What an isochorismatase-like protein wants from a minibinder

A tryptophan sits in a loop of our target, an isochorismatase-like domain-containing protein, just past two aspartates. Its broad ring and their negative charges form one part of the binding site. The rest includes a histidine, a proline and a tyrosine close together in sequence, and a pair of short strands.

The target sequence: MSHSHTALLVIDVQESFRHAPYFDESGLPAYLAAQQKLIDGAEAAGIAVIQIFHVDGDWAFAEDSGFIRALEGIRIEPTVTFRKNRHSAFIGTGLDVWLTQHGIKRLVISGIRTEQCCETTTRQGSDLGYSVDFVTEATLTFPMTHASGTVFSAKDIAMRTELVLSGRFARIVTVDEALQAQKEAA

The starting minibinder, 92 residues long: GRKYLEERDRRDLQAFAQEHPQDFQRLDDAVEAARHSGGNSREKMIAILEEFFRENADDPAYQLLAYLFVKSYGLEPREEIREDMERKFANR

Folding the sequences together gives this model.
Amino acid sequence: MSHSHTALLVIDVQESFRHAPYFDESGLPAYLAAQQKLIDGAEAAGIAVIQIFHVDGDWAFAEDSGFIRALEGIRIEPTVTFRKNRHSAFIGTGLDVWLTQHGIKRLVISGIRTEQCCETTTRQGSDLGYSVDFVTEATLTFPMTHASGTVFSAKDIAMRTELVLSGRFARIVTVDEALQAQKEAA
Amino acid sequence: GRKYLEERDRRDLQAFAQEHPQDFQRLDDAVEAARHSGGNSREKMIAILEEFFRENADDPAYQLLAYLFVKSYGLEPREEIREDMERKFANR
Repeated sequence: MSHSHTALLVIDVQESFRHAPYFDESGLPAYLAAQQKLIDGAEAAGIAVIQIFHVDGDWAFAEDSGFIRALEGIRIEPTVTFRKNRHSAFIGTGLDVWLTQHGIKRLVISGIRTEQCCETTTRQGSDLGYSVDFVTEATLTFPMTHASGTVFSAKDIAMRTELVLSGRFARIVTVDEALQAQKEAA
Repeated sequence: GRKYLEERDRRDLQAFAQEHPQDFQRLDDAVEAARHSGGNSREKMIAILEEFFRENADDPAYQLLAYLFVKSYGLEPREEIREDMERKFANR
């Protein structure tokens, strides 16, 4: 059923983030709705759904933390699951090999955090030759304060990520556009 | 093992970050730098949070912040400080 040349990456959508001191619930409901809609649409369309977990050696991202599991509120039936310990989902994983073996040419990016693992994976996927759709509304991040004292909201950060990725590395799309693009490319 | 933050703890962290964003970010940056520093990272994180706790003895909001970072990372401060944090904040 994976006759599609598209794969959805669900990056680091895991309970670990609920225990980070920077975690902020204000954007979570909208994110969960968008992420779930994207997963459901991909599954219905026969798009491969690739789950990525971030696992490092310590804290809520440690193997034995109990938090290396899908973020509460997300239902997912992954085609394949990978574990990574770097920002890019390609580093130290079998992702590029798997995508090549399954004829994947386009990546739909979603997950946590917008400007970290999602952006890094997008940049590397583009450099590796994939067409990349970045689904900003299906990513999550949190406010950050610049050393100058300027506070950037999660929305500001997401907009800046769109600014730097658009055209050079990725197409910026909504959930509906990502799913419609698969149908039109067929 | 490690303890996850309760909803009250997450709300208190969020409230502090909204009220004192620069101070929150400075502490978060320092702790994250220590976390990624290689050997003895947890000892370095503990030292930062113990010093922050002591330096802010007269400000309960800042002391609470240190406690919540300790809890968030599952750290074990020296017993004297841990007991003081727990006495002040565990059942708030």

Every structure and every effect on binding here is computed, not measured. Each candidate is made from the best design so far and compared with it.

1. Binder R35, in helix 2, forms a salt bridge with target D56 and lies against target W59. Does R35Y give the target a stronger partner? Result: No, the predicted partner is about equivalent, and the starting design stays. The tyrosine keeps the contact with W59 and adds a hydrogen bond to it. That may offset losing the salt bridge, along with the links from binder R10 to target F23 and binder Q14 to target D24.

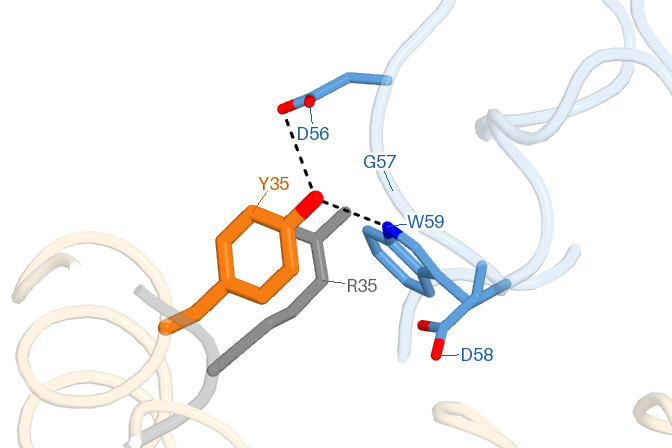
R35Y beside target D56, D58 and W59, with the old side chain gray, the new one orange and target residues blue. Throughout, dashed lines are the polar contacts of just the one model drawn; some don't hold up in repeat predictions, and the text doesn't count them.

2. Binder R42, in helix 3, rests against target D58 and pairs with its charge. Does R42H make the binder stick better? Result: No, predicted binding is far worse. The candidate cannot be placed reliably on the target. Histidine is shorter than arginine and mostly uncharged, so it probably cannot maintain the salt bridge.

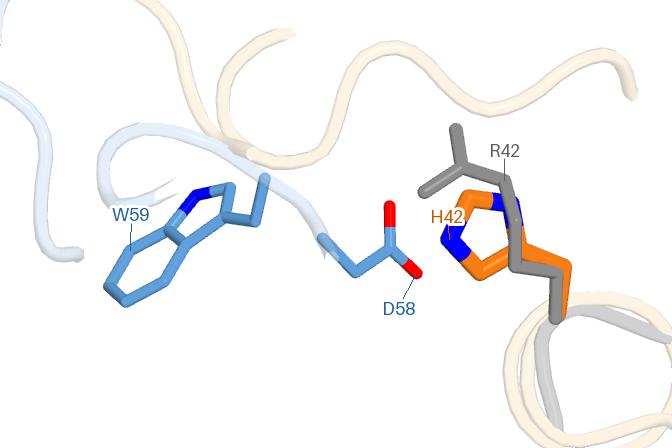
R42H near target D58 and W59, overlaid on the earlier design's pose.

3. Binder Q22, in helix 2, touches target G149 in one of the strands. What is Q22L likely to do to binding? Result: It is predicted to enhance it greatly, and this becomes the best design so far. Leucine reaches target T145 and A147 as well as G149, and these small residues plausibly offer a good seat for a nonpolar side chain. Elsewhere, binder S72 gains contact with target P21, while binder L5 loses its backbone hydrogen bond to target H19 and binder R10 leaves target F23.

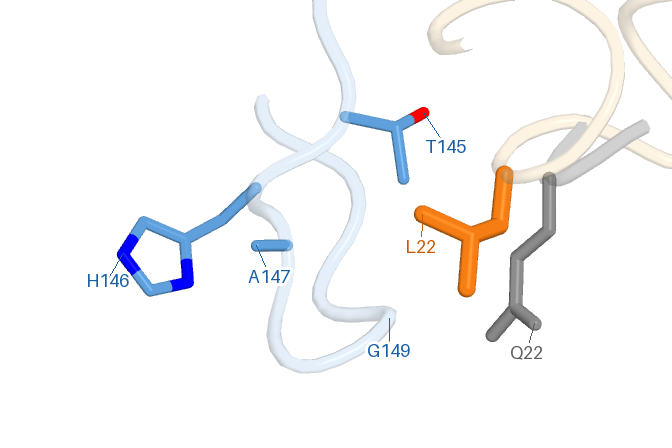
Q22L with target T145, H146, A147 and G149.

4. Binder F24, also in helix 2, sits against the rings of target P21 and Y22. Could F24I give the binder a tighter hold? Result: No, the modelled hold is far looser. No dependable bound arrangement emerges. Isoleucine is hydrophobic too, but its branched shape may fit poorly where a flat ring lies.

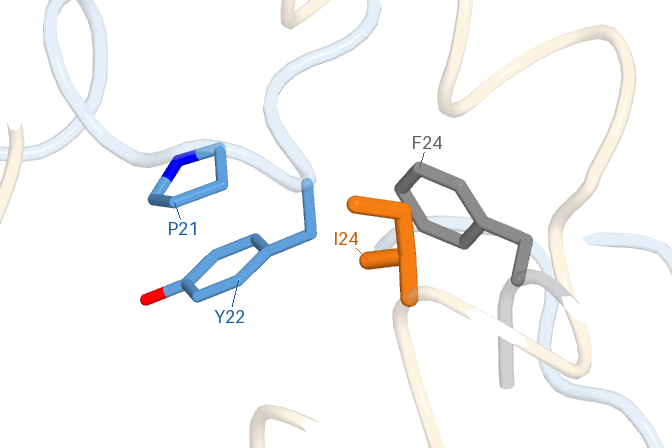
F24I next to target P21 and Y22.

5. Binder E19, in helix 1, has no steady contact with the target, and binder D28, in helix 2, only grazes target Y22. Does E19A/D28L make a stronger partner? Result: Yes, a much stronger one in the prediction, and both substitutions carry forward alongside Q22L. Binder L28 settles against Y22, A19 still has no steady partner, and L5 regains its backbone hydrogen bond to target H19. A leucine probably suits the aromatic ring better than a carboxylate does, though neither substitution is tested alone.

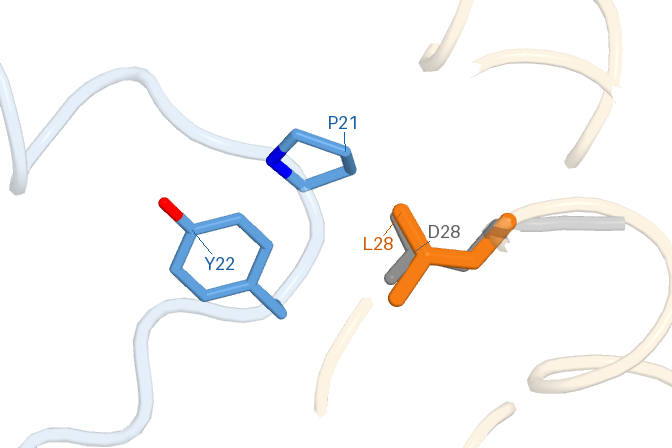
D28L next to target P21 and Y22.

6. Binder Y4, in the opening loop, nestles against target H19, A60 and F67. Does Y4F help the binder stick? Result: No, computed binding stays roughly where it was, so the tyrosine is kept. Phenylalanine holds the same contacts and also touches target W59. The ring appears to do the work here, with little help from the hydroxyl.

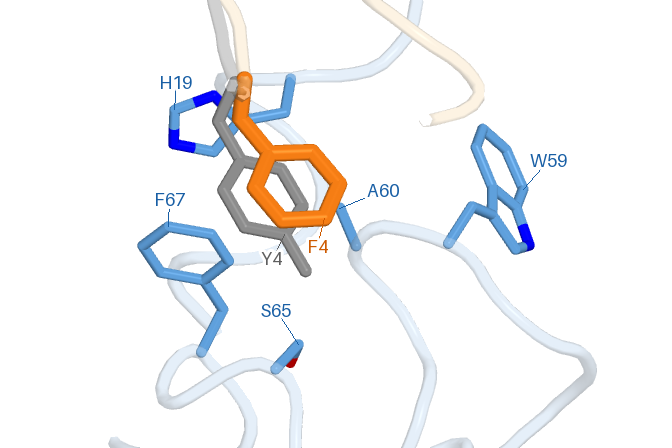
Y4F among target H19, W59, A60 and F67.

7. Binder Q25, in helix 2, leans on target T145 and hydrogen-bonds to its backbone. What should we expect from Q25T? Result: It is predicted to diminish binding. Threonine still touches T145, but the hydrogen bond disappears, as does binder L22's contact with that residue. The shorter side chain probably cannot reach the target backbone.

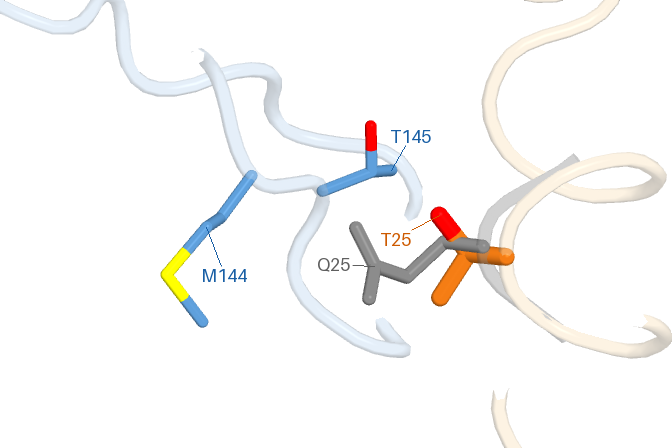
Q25T beside target M144 and T145.

8. In the binder's opening loop, R2 makes a salt bridge with target D64, while L5 touches target H19 and forms a backbone hydrogen bond to it. Could R2W/L5F tighten the hold? Result: No, the predicted hold is much looser. Binder W2 lies against H19 with no salt bridge, F5 only brushes target R18 and H19, and binder F24 loses target Y22. The larger rings may unsettle the loop, but their separate effects are unknown.

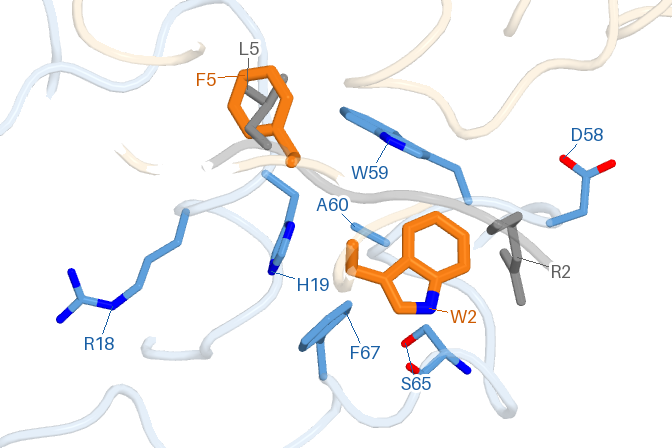
R2W/L5F near target R18, H19, W59 and F67, with the old binder overlaid on the new pose.

9. Binder R10, in helix 1, pairs with target E25 and hydrogen-bonds to the backbone of target R18, while binder L5 holds target H19. Does L5G/R10Y give the target a stronger partner? Result: No, a far weaker one is predicted. With no trustworthy placement, there are no new contacts to read. Glycine may make the loop too flexible, and tyrosine lacks arginine's charge, so either could contribute.

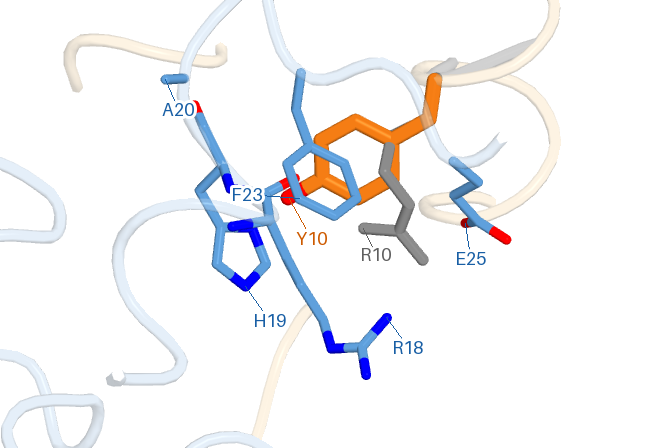
R10Y near target R18, H19, F23 and E25, overlaid on the earlier design's pose.

10. Binder R2 and R35 form salt bridges with target D64 and D56 respectively, and R35 also touches target W59. Does R2M/R35W make the binder stick better? Result: No, modelled binding is far worse. The binder's position becomes uncertain. Removing both positive charges may be costly beside these acidic loops. Since tyrosine is tolerated at 35 in candidate 1, however, the change at 2 or tryptophan's bulk could matter more than the charge at 35.

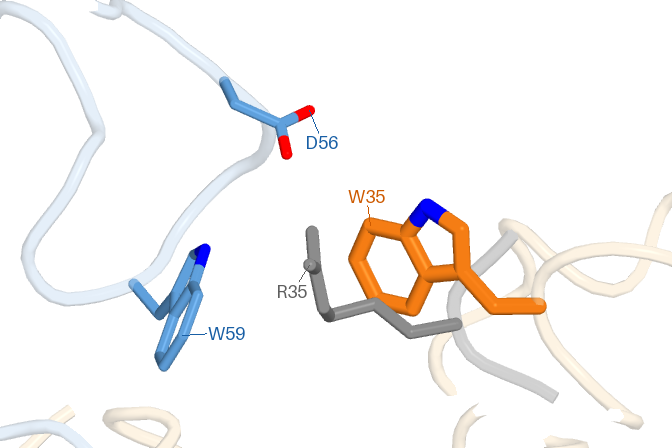
R35W beside target D56 and W59, overlaid on the earlier design's pose.

11. Neither binder E6, in the opening loop, nor binder S41, in helix 3, touches the target consistently. What is E6T/S41R likely to do? Result: The prediction is weaker binding. Binder T6 still makes no steady contact, and R41 only skims target D56, G57 and D58, with no salt bridge. The contacts do not explain the decline.

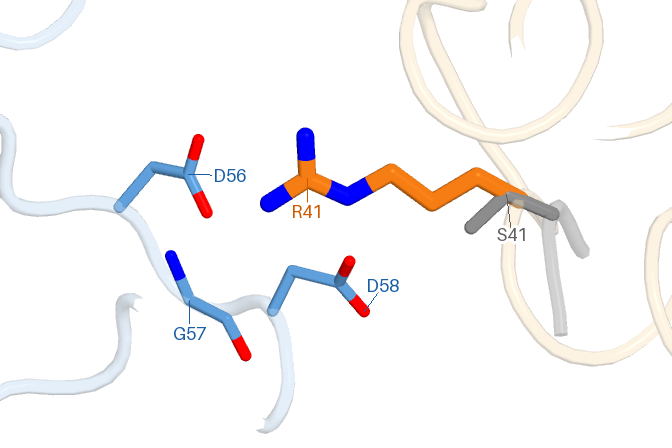
S41R near target D56, G57 and D58.

12. Both chains have a proline at 21. The binder's, in helix 2, touches target T145 and V151, while the target's meets binder F69 in helix 4. Could P21S/F69Y give a tighter hold? Result: No, the computed hold is far looser. The complex has no reliable arrangement. Both substitutions put a hydroxyl into a largely nonpolar contact, and serine gives up proline's rigidity, so there are several plausible causes.

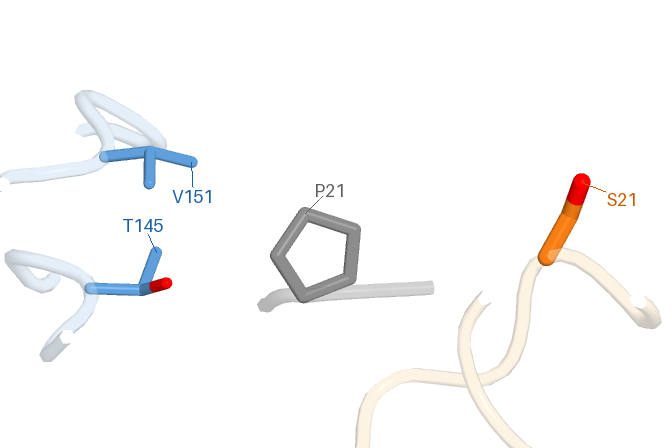
Binder P21S beside target T145 and V151, overlaid on the earlier design's pose.

13. Binder L22 covers target T145, A147 and G149, and binder R35 engages target D56 and W59. Does L22S/R35Y make a stronger partner? Result: No, the predicted partner is much weaker. Binder S22 hardly reaches T145 and G149, and Y35 shifts to target D58. Binder K71 gains a backbone hydrogen bond to W59, but binder R10, F24 and S72 lose their links to target E25, Y22 and H19 respectively. Losing the leucine is the likelier cause, as R35Y alone changes little, albeit in the starting design.

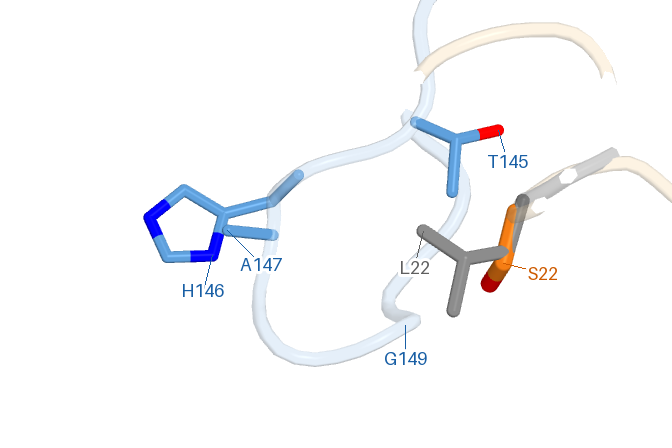
L22S with target T145, H146, A147 and G149.

14. Binder S72, in helix 4, hydrogen-bonds to the backbone of target H19 and touches target P21. Does S72F improve binding? Result: No, it is predicted to make binding far worse. The ring spreads over target H19, A20 and P21, but the serine's hydrogen bond is gone. Binder L5 also loses its hydrogen bond to H19, and binder F24 parts from target Y22. A large side chain here probably wedges neighbouring contacts apart.

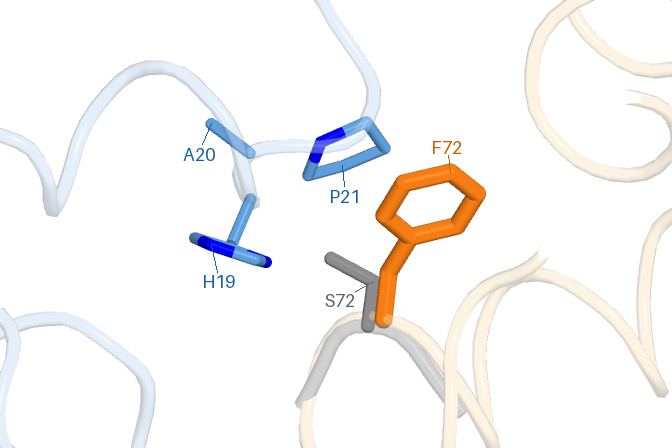
S72F against target H19, A20 and P21.

15. In the best design so far, binder F24 rests on target Y22. What is F24Q likely to do to binding? Result: It is expected to diminish it. Glutamine loses Y22 and makes only glancing contact with target P21. Together with the isoleucine in candidate 4, this suggests that the ring's shape matters and that hydrophobicity alone is not enough.

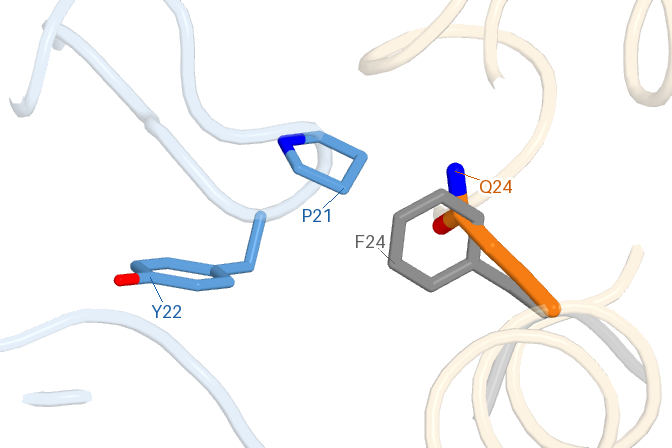
F24Q next to target P21 and Y22.

16. Binder E7, in helix 1, has no steady target contact, while binder P21 sits against target T145 and V151. Could E7T/P21I tighten the hold? Result: No, the predicted hold is far looser. The candidate finds no convincing position on the target. Both candidates that replace this proline fare badly, hinting that its compact, rigid ring matters, but each carries a second substitution.

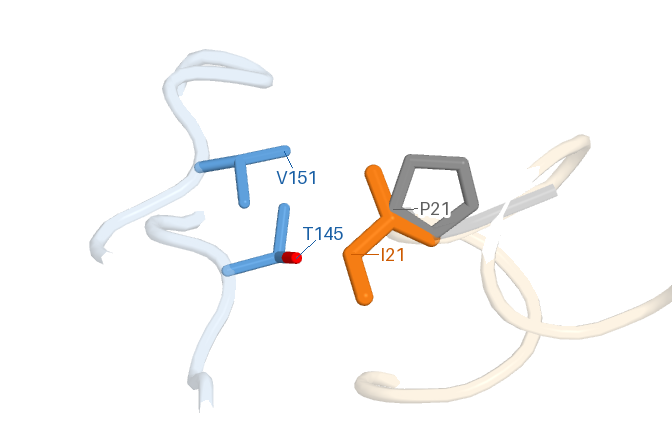
Binder P21I beside target T145 and V151, overlaid on the earlier design's pose.

The best design overall is candidate 5, which carries E19A/Q22L/D28L and is predicted to bind far better than the start, with a confidently modelled interface.

Its sequence: GRKYLEERDRRDLQAFAQAHPLDFQRLLDAVEAARHSGGNSREKMIAILEEFFRENADDPAYQLLAYLFVKSYGLEPREEIREDMERKFANR

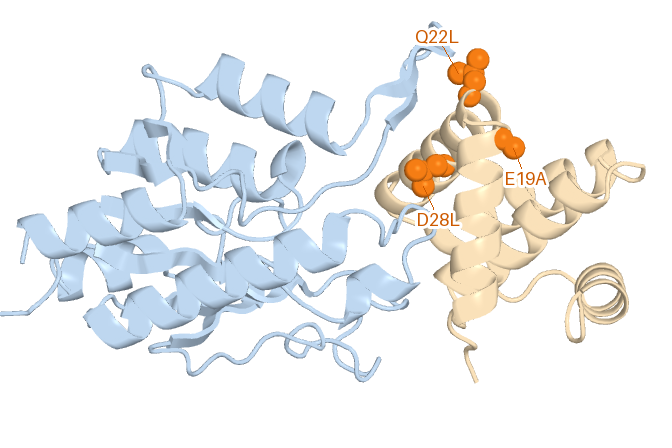
The whole final complex, with the target pale blue, the binder pale orange and the side chains that differ from the start as orange spheres.

So what does this target want? The predictions favor nonpolar side chains along binder helix 2: leucine at 22 over target T145, A147 and G149, and phenylalanine at 24 against target Y22. They also favor leucine at 28 beside Y22 and proline at 21 against the strands, although that evidence comes from paired substitutions. Binder L13, F69 and Y73 add a hydrophobic surround for target P21, but none is tested alone.

Around this packing, the predictions favor polar side chains of suitable length. Binder Q25 reaches the backbone of target T145, the small S72 meets the backbone of target H19, and R42 pairs with target D58. Binder R2 and R10 pair with target D64 and E25 and look worth keeping, though they too change only in combination. There is some freedom at binder position 4, which accepts tyrosine or phenylalanine, and at 35, which accepts tyrosine in the starting design.

The changes to avoid, on these predictions, are shortening binder Q25, removing the ring at 24, giving up the arginine at 42 and crowding position 72. Added hydrophobic bulk is favored where it fills out a sparse contact, and generally disfavored where it costs a hydrogen bond to the target's backbone.